Side-chain preferences of a nanobody against a FAS1-like dehydratase domain

A surface that mixes charged side chains with an exposed loop poses a double problem. A binder has to pair with charges that water already solvates well, and it has to fit against backbone that offers little to grip. The site examined here, on a FAS1-like dehydratase domain-containing protein from Gammaproteobacteria, was of this kind, with a glycine-containing loop bordered by helical segments and a strand.

Target sequence: MAGHSDMSSERYVGYQHPGFEVRVTRESLHAFSLAIGVGSVEQDTPAPPTYMKVIEGENGSSRAIIEALEIQLHRVLHAEQAFEYHLPILADSVLHVERRVSDYYTRKNSTLEFLVIESCIRNEHKQLVGRSTQTLILRTI

Starting nanobody (VHH) sequence: QLQLVESGGGLVQAGGSMRLSCAASRNIVAYRLGWHRQAPGKQRELVAKIAAYITNYADSVKGRFTISRDNTKNTVYLQMNSLKVEDTAVYYCAARKFAKDELYWGQGTQVTVSS

Computed backbone of the complex, before any changes:
């Protein structure tokens, strides 16, 4: 869709943040477990499934994506988050994260803009560990 | 300012192949990139464009041309196969930052397809 999409989908969809690695440290897992009210994490116990939110945000990636798209931070609200959990996340492992803008749409006469960011998380064996789909609202004014 | 430098143009026989390269002076991760061309007496037209993983082609080149990019080398490529005399033009590399409308252009490289 040519002209009618000039300030919509094409301006954002297709952006891919550079891939980065996250080392799952015991210190990070312990801090996360305390924050969500779970006890200490034993060596062979997988991270809680919601730990993917910590992983995808590493390396400053969340702010970096917003900055690369020149979106003013004060416009951003986190609307929705969905996770697909495929393999356990273990202490002392290294995960590779790739994040991209997969969708953009508007509601109510373009007053609200929605941006969808997908994250794919893979282990050191290239196996898919999980996926995250994050929907942000970009407020006008 | 983002600077773009094309290379790889020249003379080629119809039916032949040629690969154009475009080196960018800065990191291209936040840019959509493309190739345009301008034949004598005609307006500049889009040939191919690429976001990180989404590509689009003009109908006249679909199936014959392939655009690609290498972010580690800050370079975008145009592989042109099954060239026709009608493909003769100056080919320009173009870049546009996501969320922006401003285009940056290279100097162009001549592609001449002889019968």
């Amino acid at each position: 869709m040519a002209g009618h999409s000039d300030m919509s989908s094409e301006r954002y969809v297709g952006y891919q943040h550079p891939g980065f690695e996250v080392r799952v440290t015991r210190e990070s897992l312990h801090a996360f477990s305390l924050a969500i009210g779970v006890g200490s994490v034993e060596q062979d116990t997988p991270a809680p499934p919601t730990y993917m939110k910590v992983i995808e945000g590493e390396n400053g990636s969340s702010r970096a994506i917003i900055e690369a798209l020149e979106i003013q931070l004060h416009r951003v609200l986190h609307a929705e988050q969905a996770f697909e959990y495929h393999l356990p996340i273990l202490a002392d492992s290294v995960l590779h994260v790739e994040r991209r803008v997969s969708d953009y749409y508007t509601r109510k006469n373009s007053t609200l803009e929605f941006l969808v960011i997908e994250s794919c998380i893979r282990n050191e064996h290239k196996q898919l560990v999980g996926r995250s789909t994050q929907t942000l609202i970009l407020r006008t004014i | 300012q983002l600077q773009l430098v094309e290379s790889g143009g020249g003379l080629v026989q119809a039916g032949g192949s040629m690969r154009l390269s475009c080196a960018a002076s800065r990191n291209i991760v936040a840019y959509r990139l493309g190739w345009h061309r301008q034949a004598p007496g005609k307006q500049r037209e889009l040939v191919a464009k690429i976001a990180a993983y989404i590509t689009n082609y003009a109908d006249s080149v679909k199936g014959r041309f392939t655009i690609s990019r290498d972010n580690t080398k800050n370079t975008v490529y145009l592989q042109m196969n099954s060239l026709k005399v009608e493909d003769t033009a100056v080919y320009y590399c173009a870049a546009r930052k996501f969320a922006k409308d401003e285009l940056y252009w290279g100097q162009g490289t001549q592609v001449t397809v002889s019968s």

Binding was never measured, and all structures and outcomes came from computational prediction. Residues were numbered sequentially along each chain, without an antibody numbering scheme. Each design made one substitution in the baseline, meaning the best design up to that point, and was compared with it.

The first design changed R to K at position 32 in CDR1, where the arginine hydrogen-bonded to the backbone of target E10. Carrying lysine, the binder was predicted to interact more weakly than the baseline, and it could not be placed on the target with confidence. Since the charge was preserved, the loss probably reflected the reach or hydrogen-bonding geometry of the guanidinium group.

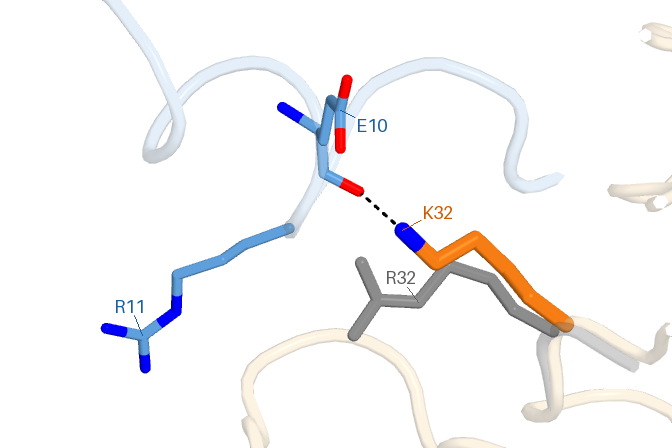
R to K at binder position 32 near target E10 and R11, with the old side chain in gray, the new one in orange and target residues in blue. Each close-up shows one of several predicted models, with close polar atoms joined by dashes; the description keeps to bonds found in a majority of the models.

The next substitution was F to W at position 98 in CDR3. The phenylalanine lay against target R11, Y12, G14, Y15 and L69. For predicted binding, tryptophan was detrimental. No reliable bound arrangement emerged, but a ring with such close neighbors may have had little room to grow into an indole.

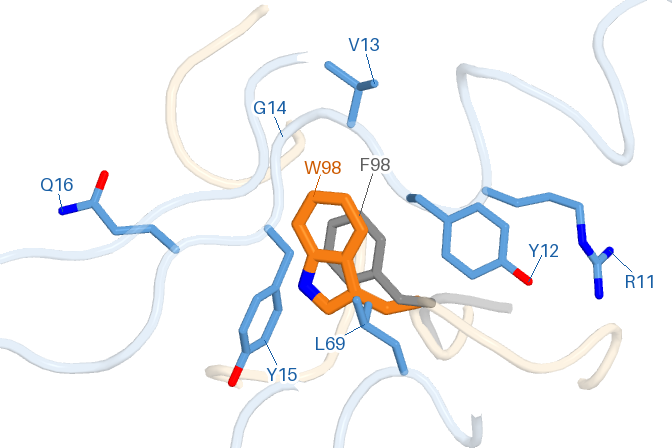
F to W at binder position 98, overlaid on the earlier design's pose, with target R11 through Q16 and L69.

Another design changed R to H at position 32, again replacing the hydrogen-bond donor to the target E10 backbone. What histidine did to modelled binding was weaken it, and the pose was uncertain. Being shorter than arginine and mostly uncharged at neutral pH, it was probably a poor substitute at that backbone.

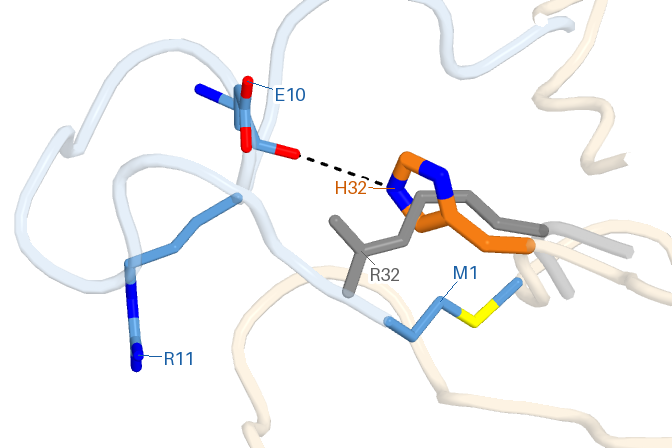
R to H at binder position 32, with target M1, E10 and R11.

In CDR3, D to E at position 101 lengthened a side chain that formed a salt bridge with target R11. With glutamate present, the binder's hold was expected to stay about the same. The new residue rested against target M7 instead of forming the bridge, so one contact may have offset the other. The baseline kept aspartate.

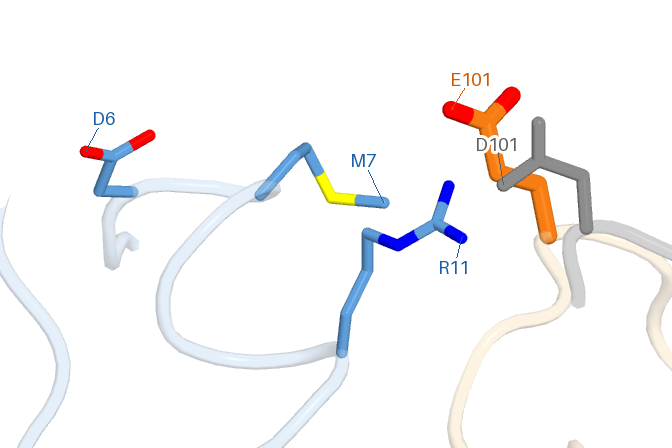
D to E at binder position 101, with target D6, M7 and R11.

K to F at position 100 put an aromatic ring in place of a CDR3 lysine that paired with target E70. Under this substitution, computed affinity moved downward. The complex was too uncertain to read for contacts, although phenylalanine cannot form a salt bridge, and that was the likely cost.

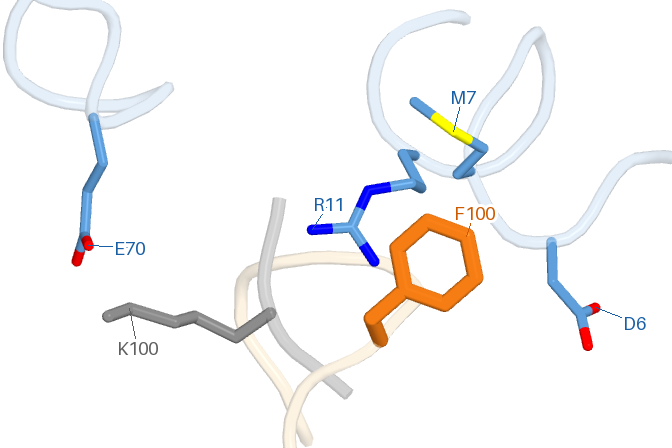
K to F at binder position 100, overlaid on the earlier design's pose, with target D6, M7, R11 and E70.

In CDR2, Y to W at position 53 replaced a tyrosine that touched target G14 and R100 and hydrogen-bonded to the backbone of target V101. This variant was predicted to stabilize binding and became the baseline. Tryptophan gave up the hydrogen bond but lay against target G14, Q16 and R100. Its broader face plausibly covered the loop and the arginine well enough to outweigh the lost bond.

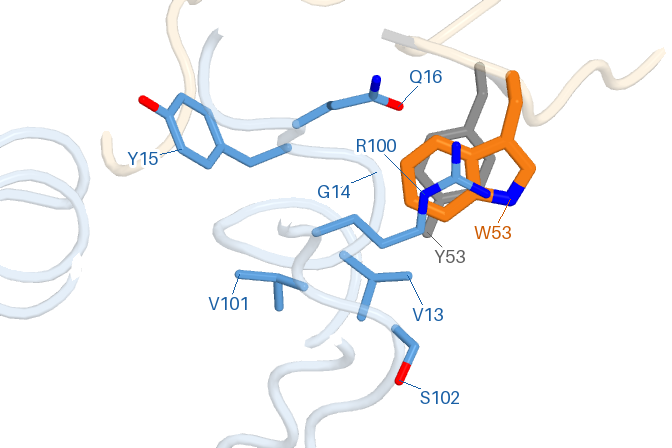
Y to W at binder position 53, with target V13 through Q16 and R100 through S102.

Nearby, A to Q at position 51 replaced a methyl group that sat against target G14. Carrying glutamine, the binder formed a far weaker predicted interaction than the baseline, with no dependable pose. Glycine lets a partner come very close to the main chain, and a long polar side chain probably obstructed that approach.

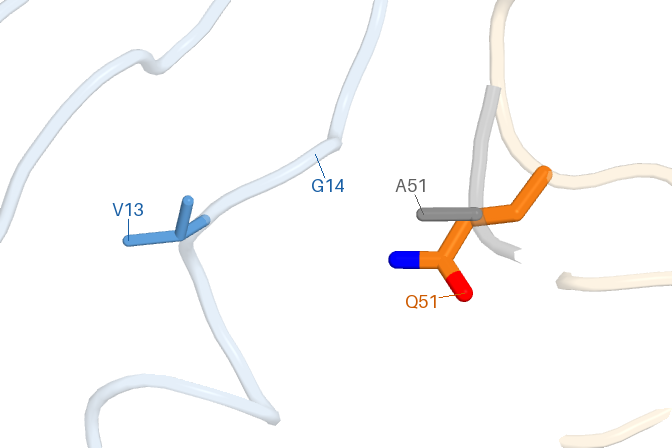
A to Q at binder position 51, with target V13 and G14.

The following design changed K to R at position 100, where the binder's lysine formed a salt bridge with target E70. For binding to the target, arginine was computed to be beneficial, and it joined W53 in the baseline. It kept the bridge and also packed against target E70, as binder A99 now did too. The flat guanidinium group seemed to supply contact surface together with the charge that phenylalanine had lacked.

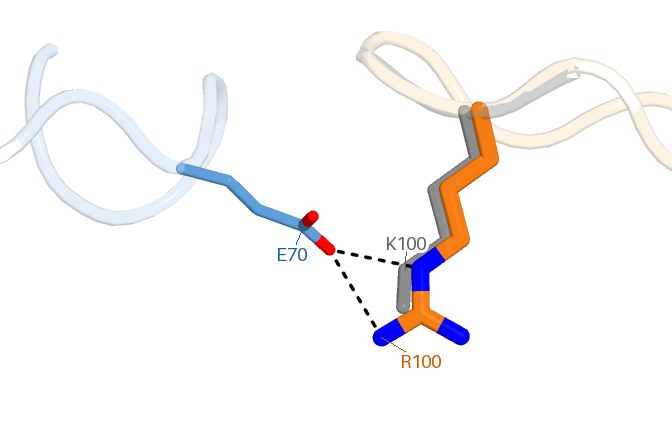
K to R at binder position 100, with target E70.

R to H at position 32 was then made in this baseline, where the arginine leaned on target E10 and hydrogen-bonded to the backbones of target E10 and V13. Its effect was to weaken predicted binding greatly. Again no trustworthy pose emerged. Together with the lysine result, this suggested that the position depended on arginine's length and spread of hydrogen-bond donors.

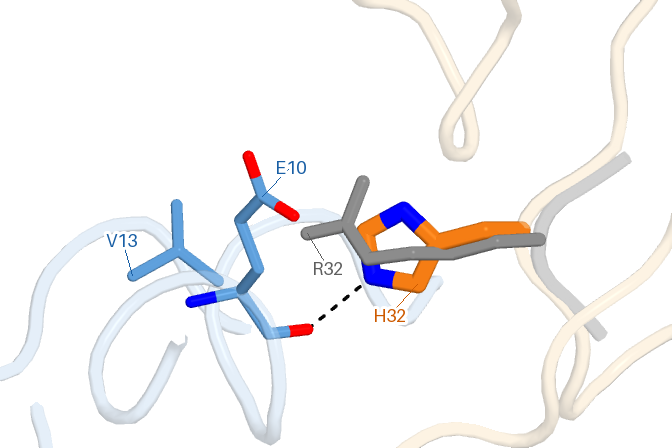
R to H at binder position 32, with target E10 and V13.

In CDR2, I to R at position 54 replaced an isoleucine in contact with target V13. With arginine there, the binder's hold was expected to loosen. The new side chain only grazed target V13 and G14. Binder W53 picked up contact with target Q16, but binder R32 lost its bond to the target V13 backbone, and binder A99 lost contact with target E70. A flexible, charged residue probably suited the valine less well than a compact hydrophobic one, and isoleucine stayed.

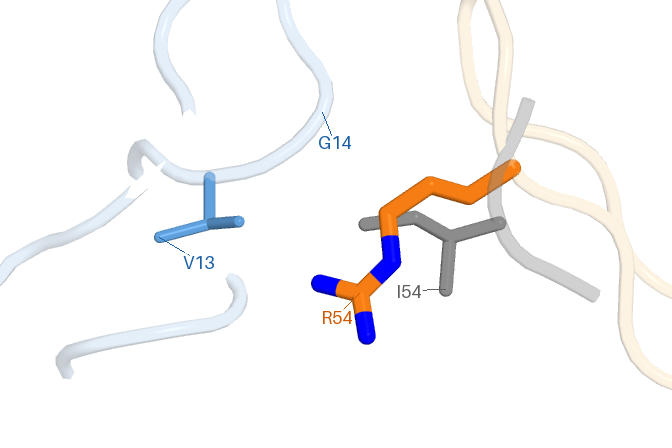
I to R at binder position 54, with target V13 and G14.

A to G at position 99 removed a methyl group from CDR3. The alanine touched target L69 and E70 and made a backbone-to-backbone hydrogen bond with target R11. Under this substitution, predicted affinity moved upward, and glycine entered the baseline. It kept only the backbone bond, but its neighbors gained: binder K97 hydrogen-bonded to the target A68 backbone and packed against target E70, while binder D101 recovered the salt bridge to target R11 seen in the starting design. Glycine's small size or conformational freedom may have let the loop settle more favorably.

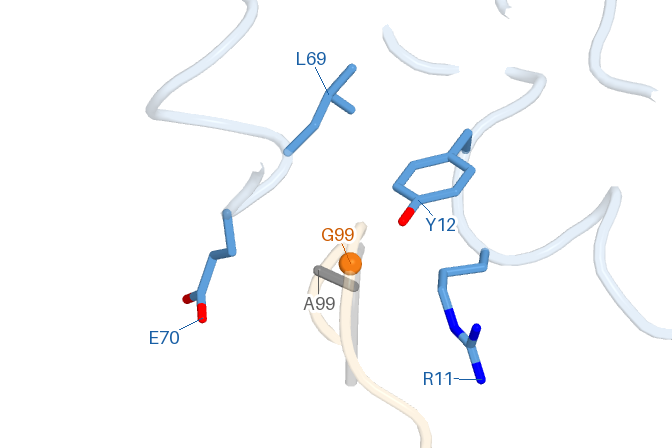
A to G at binder position 99, with target R11, Y12, L69 and E70.

W to G at position 53 removed the indole that lay on target G14 and R100. The computed verdict was that binding was strongly destabilized. Glycine made no consistent contact with the target, and a new contact between binder A52 and target G14 did not compensate. The order of tryptophan, then tyrosine, then glycine suggested that aromatic surface was what mattered here.

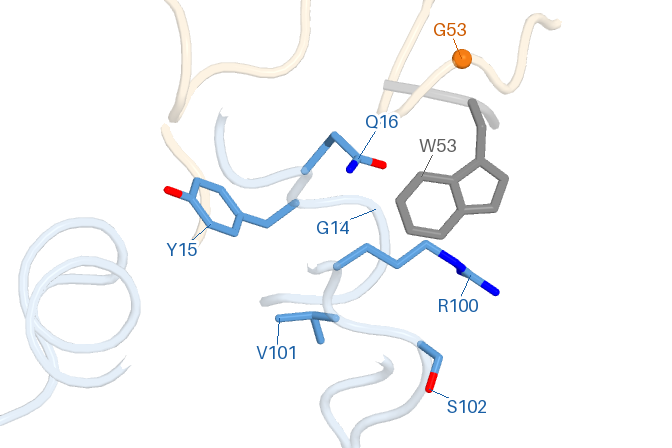
W to G at binder position 53, with target G14 through Q16 and R100 through S102.

Next came G to D at position 99, where glycine shared a main-chain hydrogen bond with target R11. Carrying aspartate, the binder was modelled as interacting far more weakly than the baseline, and its placement was unresolved. The side chain may have crowded a spot where even alanine fared worse than glycine, while also bringing negative charge close to target E70.

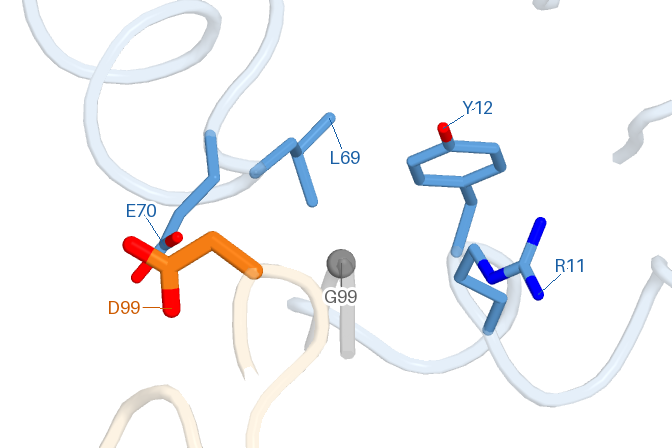
G to D at binder position 99, overlaid on the earlier design's pose, with target R11, Y12, L69 and E70.

In CDR2, A to G at position 52 trimmed a residue that touched target Q16 and made a backbone-to-backbone hydrogen bond with target G14. For predicted binding this was beneficial, and the design became the baseline. The hydrogen bond survived without the Q16 contact. Binder W53 gained contact with target S102, and binder I54 regained contact with target V13. Meanwhile binder R32 lost its bond to the target V13 backbone, and binder A51 no longer touched target G14. CDR2 may have shifted to seat its larger side chains better, though these mixed changes did not clearly explain the gain.

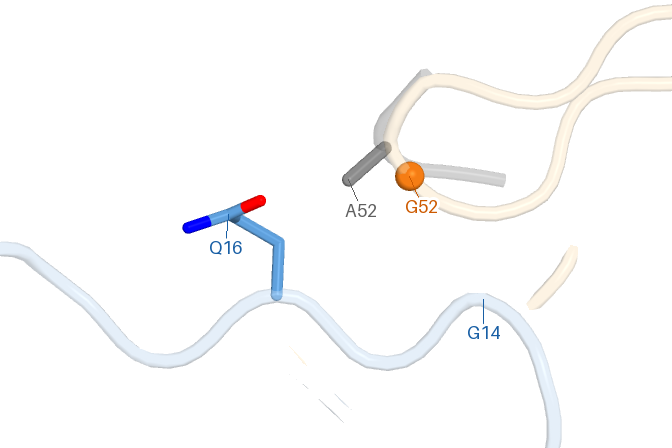
A to G at binder position 52, with target G14 and Q16.

In CDR3, K to R at position 97 replaced a lysine that hydrogen-bonded to the target A68 backbone and met target E70 through both packing and a salt bridge. What arginine did to modelled binding was leave it about as it was. It made the same contacts, which suggested that either cation could serve, and lysine was retained.

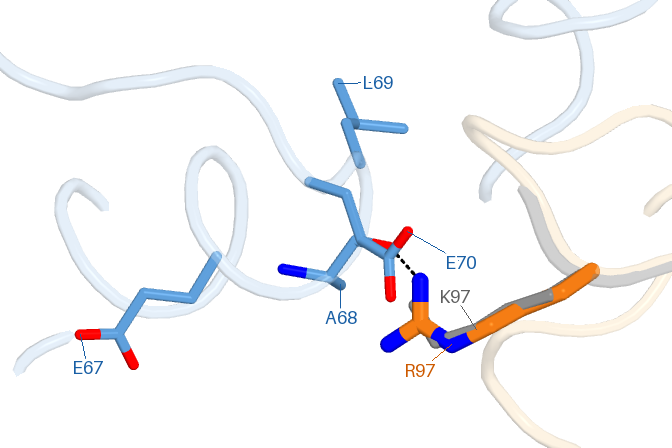
K to R at binder position 97, with target E67, A68, L69 and E70.

The best design overall combined A to G at position 52, Y to W at position 53, A to G at position 99 and K to R at position 100. It was predicted to bind far better than the starting nanobody, and its interface was modelled with confidence.

Final sequence: QLQLVESGGGLVQAGGSMRLSCAASRNIVAYRLGWHRQAPGKQRELVAKIAGWITNYADSVKGRFTISRDNTKNTVYLQMNSLKVEDTAVYYCAARKFGRDELYWGQGTQVTVSS

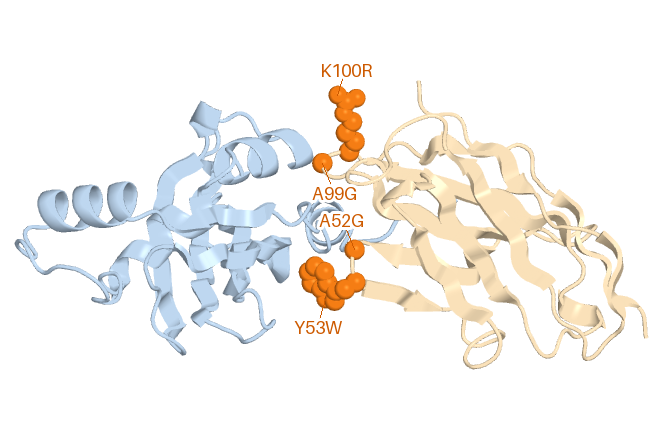
The whole final complex, with the target in pale blue, the binder in pale orange and the side chains that differ from the start as orange spheres.

Taken together, the predictions favored a binder that combined close backbone pairing with well-sized aromatic rings. Glycine was preferred at binder positions 52 and 99, whose main chains bonded to target G14 and R11, respectively. Beside each sat an aromatic residue: tryptophan at 53 over target G14, R100 and S102, and phenylalanine at 98 among target Y12, G14, Y15 and L69. A small residue suited position 51, and hydrophobic isoleucine suited position 54, facing target V13.

Around these contacts, the predictions favored complementary charge: arginine at binder position 32 against target E10, arginine at 100 and either lysine or arginine at 97 against target E70, and aspartate at 101 near target R11, with glutamate doing about as well. Binder V29, against target Y15 and P18, and binder K49, paired with target E10, also belonged to the interface but were never varied. The changes to avoid, as modelled, were lysine or histidine at 32, glutamine at 51, loss of the ring at 53, arginine at 54, a larger ring at 98, aspartate at 99 and an uncharged ring at 100.